# Designing a minibinder against purine nucleoside phosphorylase

The target is purine nucleoside phosphorylase from Pseudomonadota.

Target sequence: MQNPFILHQTDCKSVHVLQTHRNLMPKQHSQLDVQPNNNNDAALQHIKHHYQLPHQPFFMQQVHGTDRVALIEPPKKHFWQSADAIFTQHQDIICTIMTADCLPVLISDTKASFVAAVHCGWRSLYHGILTQVLNDINSMHSLVVWFGPAICQKHYQVDKAFKEYYLQTQPAAEQAFTDIVNNHCYADLKALAMVQLAQYDVARIVDSEICTFADNQYYSWRRNKTTARQASMIWIKTRPEGL

Starting binder: MSYPIFRVSDRPSFRYIRRLIKSGQRSINRNGKLSEKQKESYRRQFKRLLSNLEYAYNGGSRRRR

Predicted structure:
């Protein structure tokens, strides 16, 4: 994946994305893991310096819930709040999440009026995290969405009870599941997210086309129970005046 | 020296996302747990999303109609 990239741009603003993976910085890290362990932030500090990020990224305490954080200034430490979505209307503030199979959904709008990073595990999707964060933001403009690296349907086996449980509350999500064979099926996190996103005026959805289970450059808990993580980061930059 | 930044094209992701939207439309039409009012609402939502995706894929140009 080419990094960083511009997801969307207006006359005066650009929306930037950075997606990490284990081989992103091979000179500094043989296996780049963004999870802050034992007060060691070296990975994030090297990423900040190398990519000239506006500040050091910090992670919220992700708990597979639906709580959200609205930022007006950069966070100052990791795990300052339990939440699974984070957004800002300010430039030079990084919204970030870490994953190893759960779907990172990065969101802005056609005017670059906000950015959001949403940790879309199945529990958070089931309880409507995308609907809740987008209603909190209440953008007056069409949405621009990026789906980051996640477990693909081929490798996301779930049982019959899971499918039945999900569809009791979200019957419109049926297409996200394959047919039941031998008491199991396969779930598509992007399809689950899209049922919620379809309720909004979405200008475009860009897919990373990366399966974390299949691509060993990405950490996958389903593949080998790893505690290592990659990060998905989104922020707004303003263009210099007089350009 | 900073690393180059590039713009994301919509073309690489179009086929998969389009396939998901079309599968969603079919699933809604045959869904026995949705009322007709709910089906009509989802049909409109997915139709709008598909139209937006195709517009973006064509570089923002309209094609026929």
């Amino acid at each position: 994946m080419q990094n960083p990239f511009i997801l969307h741009q207006t006359d005066c603003k650009s929306v930037h994305v950075l997606q990490t993976h284990r081989n992103l910085m091979p000179k500094q890290h043989s296996q780049l893991d963004v999870q802050p362990n034992n007060n060691n932030d070296a990975a994030l500090q090297h990423i900040k310096h190398h990519y000239q990020l506006p500040h050091q990224p910090f992670f919220m305490q992700q708990v597979h819930g639906t709580d959200r954080v609205a930022l007006i200034e950069p966070p100052k430490k990791h795990f300052w709040q339990s939440a699974d979505a984070i957004f800002t209307q300010h430039q030079d503030i990084i919204c970030t999440i870490m994953t190893a199979d759960c779907l990172p959904v990065l969101i802005s709008d056609t005017k670059a009026s906000f950015v959001a990073a949403v940790h879309c595990g199945w529990r958070s999707l089931y309880h409507g995290i995308l609907t809740q964060v987008l209603n909190d933001i209440n953008s007056m403009h069409s949405l621009v969405v990026w789906f980051g690296p996640a477990i693909c349907q081929k490798h996301y086996q779930v049982d019959k009870a899971f499918k039945e449980y999900y569809l009791q509350t979200q019957p419109a999500a049926e297409q996200a599941f394959t047919d039941i064979v031998n008491n199991h099926c396969y779930a598509d996190l992007k399809a689950l997210a899209m049922v919620q996103l379809a309720q909004y005026d979405v200008a475009r959805i860009v897919d990373s086309e990366i399966c974390t289970f299949a691509d060993n450059q990405y950490y996958s808990w389903r593949r080998n129970k790893t505690t290592a993580r990659q990060a998905s980061m989104i922020w707004i930059k303003t263009r210099p005046e007089g350009l | 020296m900073s690393y180059p930044i590039f713009r994301v094209s919509d073309r690489p992701s179009f086929r998969y996302i389009r396939r998901l939207i079309k599968s969603g439309q079919r699933s809604i039409n045959r869904n026995g747990k949705l009322s007709e009012k709910q089906k009509e609402s989802y049909r409109r939502q997915f139709k709008r999303l598909l139209s937006n995706l195709e517009y973006a894929y064509n570089g923002g140009s309209r094609r026929r109609r």

Every structure and effect on binding here comes from computation rather than experiment.

## 1. R to F at position 48

Basically, this swap pushes predicted binding sharply downward. The binder's R48, in helix 2, only grazes target residues A198 to D201, yet with phenylalanine the model cannot place the binder reliably. Such light contacts don't explain a loss this large.

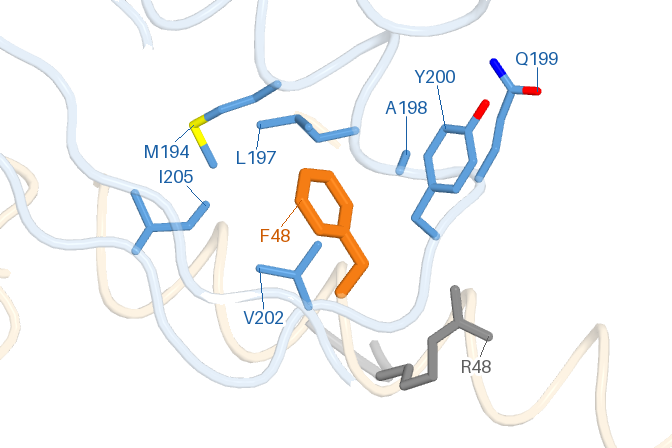
R to F at position 48 near target A198, Q199 and Y200, with the old side chain gray, the new one orange and target residues blue. Only one of the repeated predictions is pictured each time, with dashes for its possible hydrogen bonds; the text follows the consensus of the predictions, so the two can differ.

## 2. S to T at position 27, K to I at position 33

This variant is predicted to bind far more weakly than the best design so far. The binder's S27, in helix 1, hydrogen-bonds to the backbone of target Q175, while its loop residue K33 rests against target P171. Both replacements branch close to the backbone and may fit awkwardly, but no clear binding mode remains, and either could be responsible.

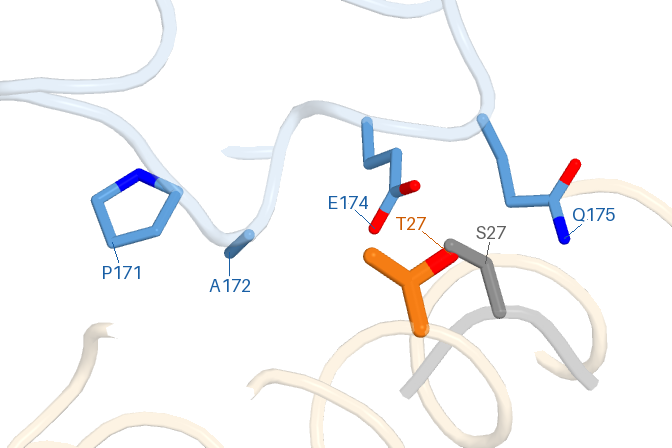
S to T at position 27, with target P171, A172, E174 and Q175.

## 3. L to S at position 49

From what the model says, this swap likely diminishes binding greatly. The binder's L49 reaches from helix 2 into a hydrophobic patch of target M194, A198, V202 and I205. Serine is probably too small and polar to cover it, and the docking becomes uncertain.

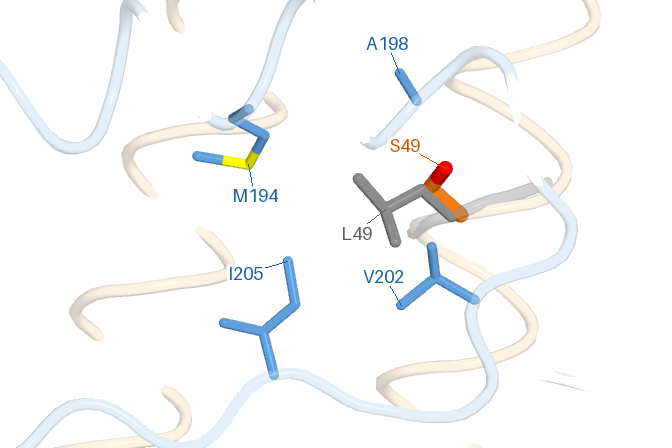
L to S at position 49, overlaid on the earlier pose, with target M194, A198, V202 and I205.

## 4. P to G at position 4, Y to H at position 16

Together, these swaps send predicted binding steeply down. The binder's P4 is a loop residue at the fringe, whereas its Y16, in helix 1, hydrogen-bonds to target D188 and lies against K190. The shorter histidine may miss D188, though glycine could also loosen the loop. No dependable complex emerges.

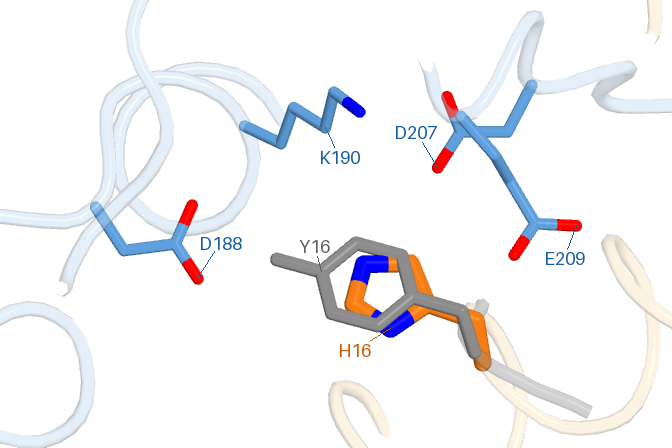
Y to H at position 16, with target D188, K190, D207 and E209.

## 5. L to I at position 49

The isoleucine variant is expected to bind much more weakly than the best design so far. It keeps leucine's size and greasiness, yet the model loses track of the interface. Taken with serine, this suggests that the target patch around M194 and V202 needs leucine's shape as well as its hydrophobicity.

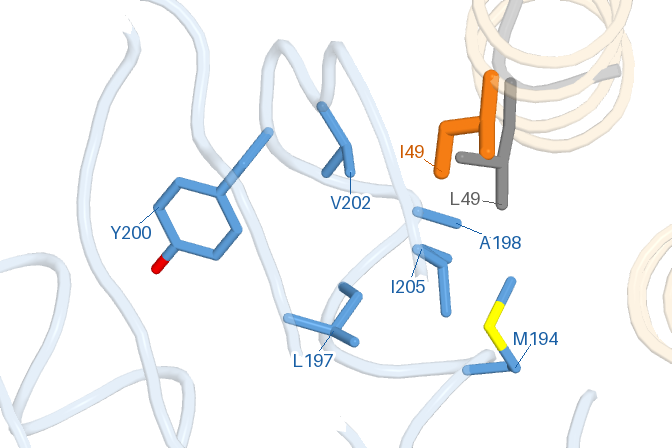
L to I at position 49, with target M194, A198, V202 and I205.

## 6. F to Y at position 6, L to A at position 34

According to the model, this pair likely cuts binding severely. Both sit in binder loops, with F6 against target Q2 and F5, and L34 against target P171. One swap adds a hydroxyl and the other removes hydrophobic bulk, so either might explain why the binder finds no settled position.

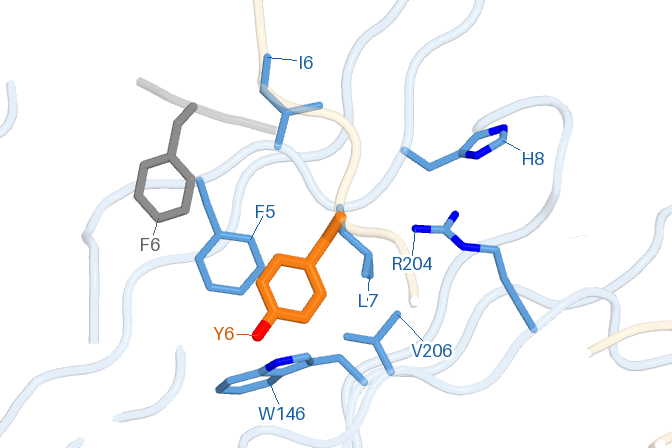
F to Y at position 6, overlaid on the earlier pose, with target F5, I6 and V206.

## 7. P to R at position 12

Basically, arginine here pushes predicted binding upward. The binder's P12, in helix 1, only skims target E209, while R12 lies along it and forms a salt bridge. That charge pairing plausibly drives the gain.

Elsewhere, binder P4 gains a backbone hydrogen bond with target I6, binder F6 trades target Q2 for V206, and binder L20 loses its backbone hydrogen bond to target Q175. The binder's D10 also ends up near the like-charged target E209. R12 is carried forward.

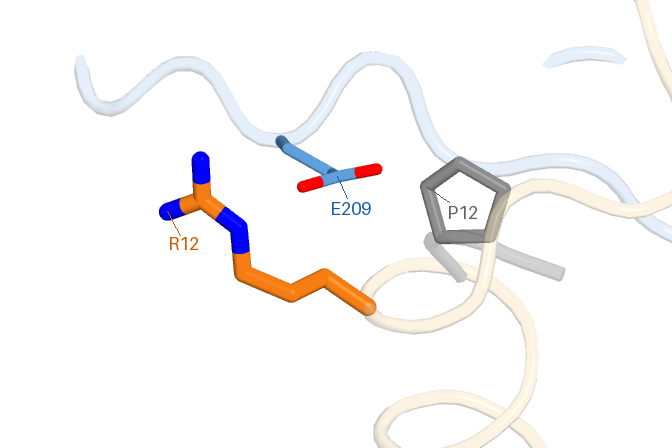
P to R at position 12, with the old binder overlaid on the new pose beside target E209.

## 8. I to S at position 17

This variant is predicted to show far weaker binding than the best design so far. The binder's I17, in helix 1, nestles among target F147, M194, I205 and D207. Serine would leave that largely nonpolar surface poorly filled, which may be why the model cannot settle on a complex.

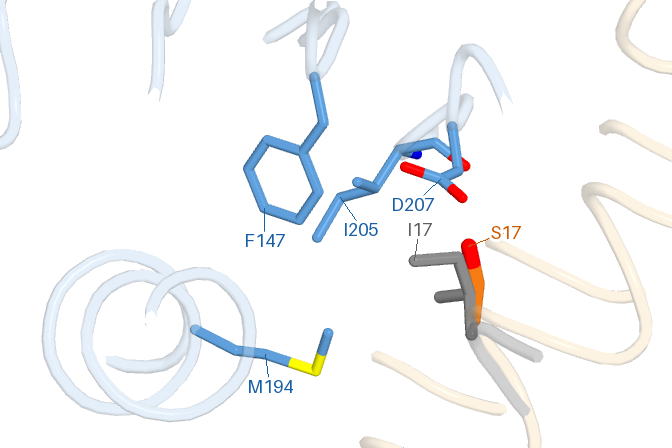
I to S at position 17, overlaid on the earlier pose, with target F147, M194, I205 and D207.

## 9. P to I at position 4

From what the model says, this swap likely leaves binding about the same. The binder's proline touches target Q2 and shares a backbone hydrogen bond with I6, whereas isoleucine merely brushes the target's own P4. Binder Y3 also loses a hydrogen bond to the backbone of target Y51. These contacts seem dispensable, but proline stays for now.

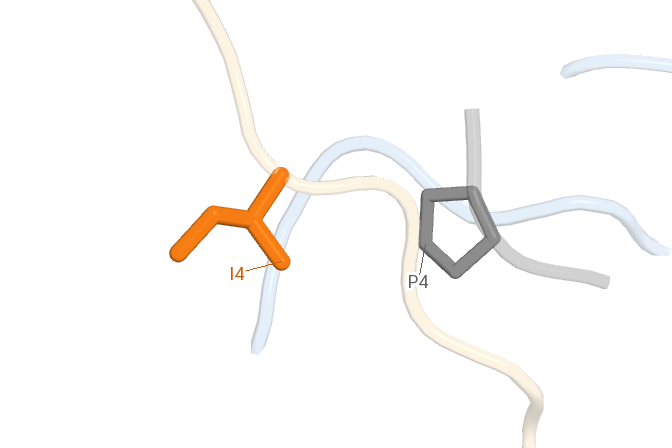
P to I at position 4, with the old binder overlaid on the new pose and no target residue close enough to draw.

## 10. S to H at position 13, R to E at position 65

This combination drives predicted binding a long way down, leaving no trustworthy pose. The binder's S13, in helix 1, hydrogen-bonds to the backbone of target D207 and uses its own backbone to bond with E209. Its terminal R65 has no lasting contact. Crowding by histidine is the likelier cause, though the charge reversal can't be excluded.

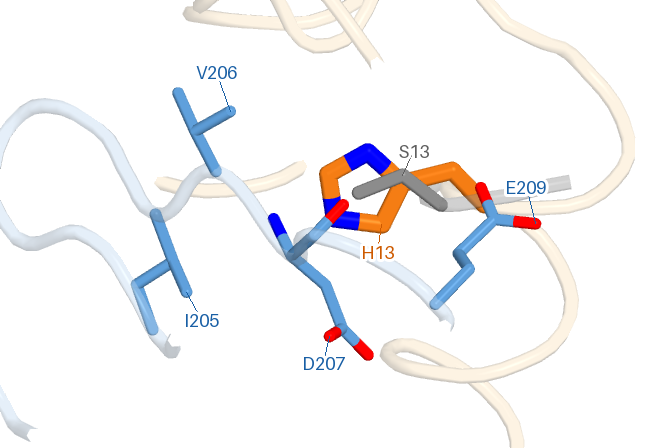
S to H at position 13, with target I205, V206, D207 and E209.

## 11. L to D at position 53

The aspartate variant is expected to bind far less well than the best design so far. Old and new side chains in helix 2 both just graze target A203 and I205, so direct contacts explain little. Binder Y3 and R48 lose hydrogen bonds to the backbones of target Y51 and Y200, respectively, while binder M1 picks up target Q52. A charge beside nonpolar residues may be costly, or the leucine may support the binder's fold.

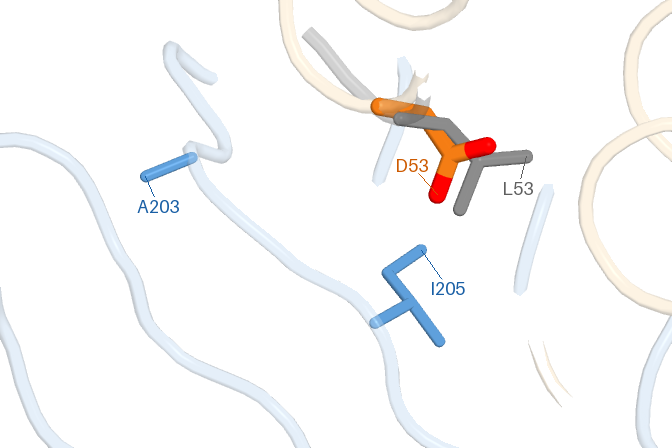
L to D at position 53, with target A203 and I205.

## 12. K to R at position 33

Going by the model, this swap likely enhances binding. The binder's lysine rests on target P171, and arginine keeps that contact, extends to L167 and forms a salt bridge with E164. Its longer reach and broad charged tip seem to suit this spot. Although binder A56 loses contact with target R204, R33 joins R12 in the best design so far.

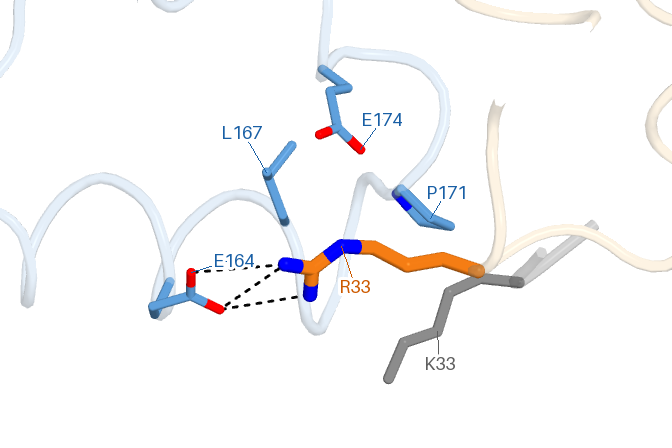
K to R at position 33, with target E164, L167, P171 and E174.

## 13. P to L at position 4, A to D at position 56

Basically, these swaps move predicted binding upward. The binder's A56, in helix 2, hardly reaches target A203, but D56 lies against target R204 and makes a salt bridge. Binder L4 gives up proline's contacts with target Q2 and I6, and its neighbor Y3 lets go of target P4, H16 and Y51.

The salt bridge is the more plausible source of the gain, since isoleucine at position 4 makes little difference, but neither swap is tested alone. Both are kept.

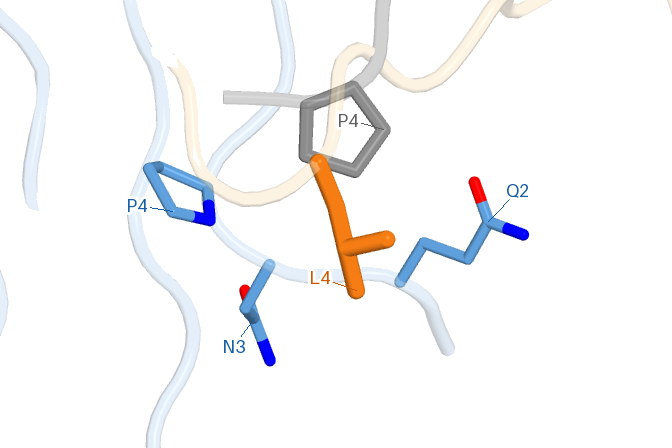
P to L at position 4, with the old binder overlaid on the new pose near target Q2, N3 and P4.

## 14. F to Y at position 46

The tyrosine variant is predicted to bind on par with the best design so far. Either ring in helix 2 contacts target A198, and tyrosine adds a hydrogen bond to Q175. Binder G24 also bonds to target Q175 through its backbone, and binder Y3 regains target P4. New hydrogen bonds may only replace those made with water. F46 stays.

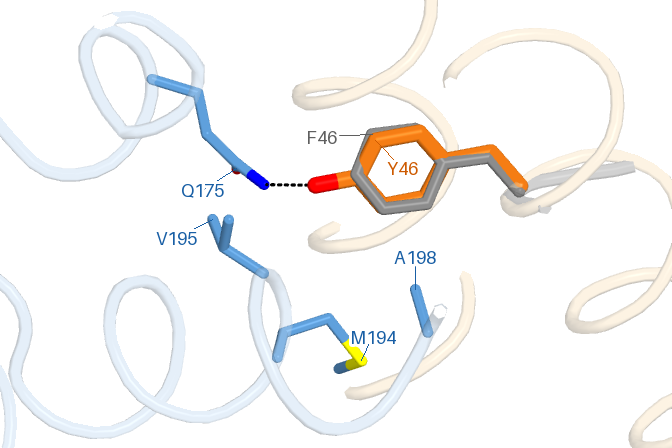
F to Y at position 46, with target Q175, M194, V195 and A198.

## 15. S to L at position 27

From what the model says, this swap likely weakens binding drastically. Leucine has no hydroxyl to bond with the backbone of target Q175, and the binder's placement becomes unreliable. Threonine retains a hydroxyl yet also fares badly, albeit alongside another swap, so serine's small size may matter too.

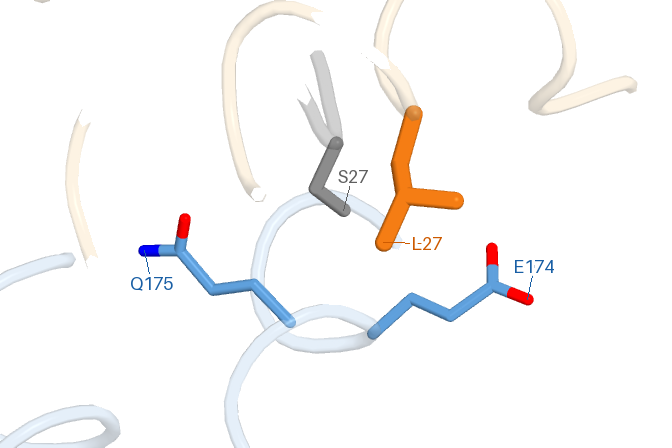
S to L at position 27, with target E174 and Q175.

## 16. S to K at position 27, F to I at position 46

These swaps pull predicted binding far downward, with no convincing complex. Lysine is a long substitute for the serine tucked against target Q175, and isoleucine removes the ring next to target A198. The result fits a need for serine at position 27, but either swap could contribute.

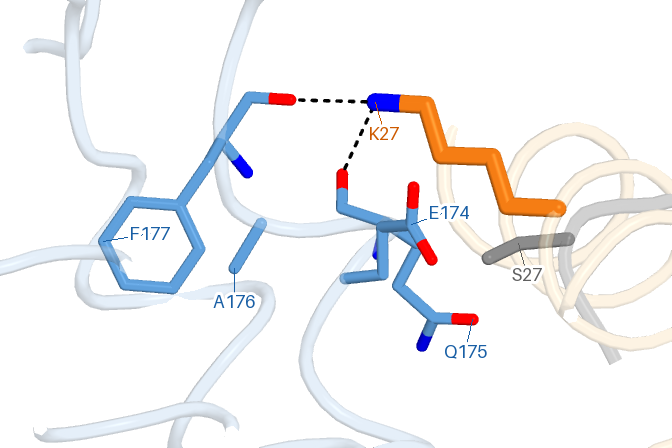
S to K at position 27, with target E174, Q175, A176 and F177.

## 17. Y to F at position 3

This variant is expected to roughly match the best design so far in binding. Neither ring holds a persistent target contact from this binder loop, so the hydroxyl apparently adds little. Y3 remains.

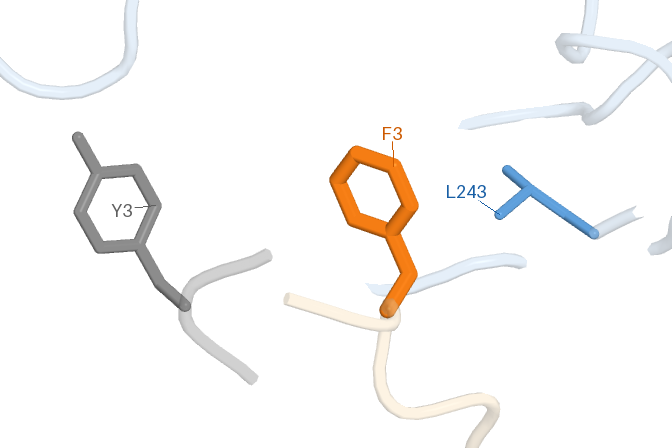
Y to F at position 3, with the old binder overlaid on the new pose near target L243.

## 18. S to E at position 13

In the model's view, this swap likely diminishes binding greatly, and the docking is again unresolved. Glutamate replaces the serine bonded to target D207 and brings negative charge toward both D207 and E209. Repulsion is plausible, but the histidine variant also does poorly, so lack of room may be the shared problem.

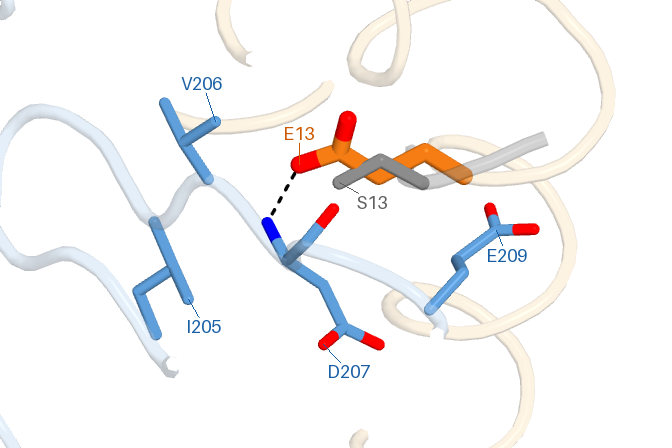
S to E at position 13, with target I205, V206, D207 and E209.

## What this target wants from a binder

The best design overall is variant 13, with P to L at position 4, P to R at position 12, K to R at position 33 and A to D at position 56. Its interface is confidently modelled, and it is predicted to bind far better than the starting binder.

Final binder: MSYLIFRVSDRRSFRYIRRLIKSGQRSINRNGRLSEKQKESYRRQFKRLLSNLEYDYNGGSRRRR

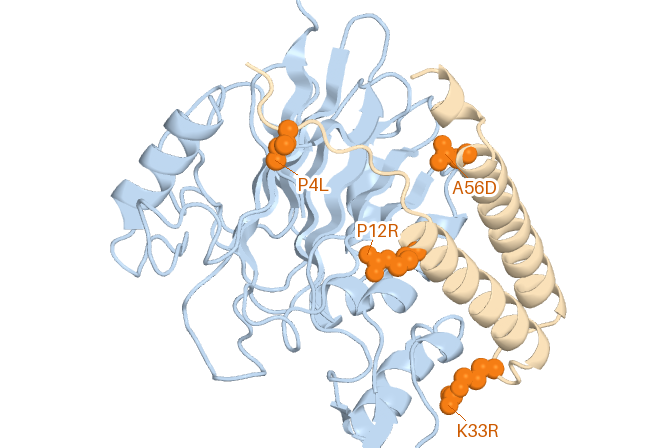
The final complex, with the target pale blue, the binder pale orange and the side chains that differ from the start as orange spheres.

The predictions favor a well-fitted hydrophobic center, with binder I17 and L49 covering the target surface around F147, M194, A198 and V202. Binder L20 and an aromatic ring at position 46 also sit in this region. Small serines at binder positions 13 and 27 are favored for hydrogen bonds to the backbones of target D207 and Q175. Binder Y16, bonded to target D188, looks worth keeping, though it is never changed alone.

Around that center, the predictions favor complementary charges: binder R12 for target E209, R33 for E164 and probably D56 for R204. Binder positions 3 and 4 seem fairly tolerant. The things to avoid are serine at 17 or 49, even isoleucine at 49, larger side chains at 13 or 27, phenylalanine at 48 and aspartate at 53.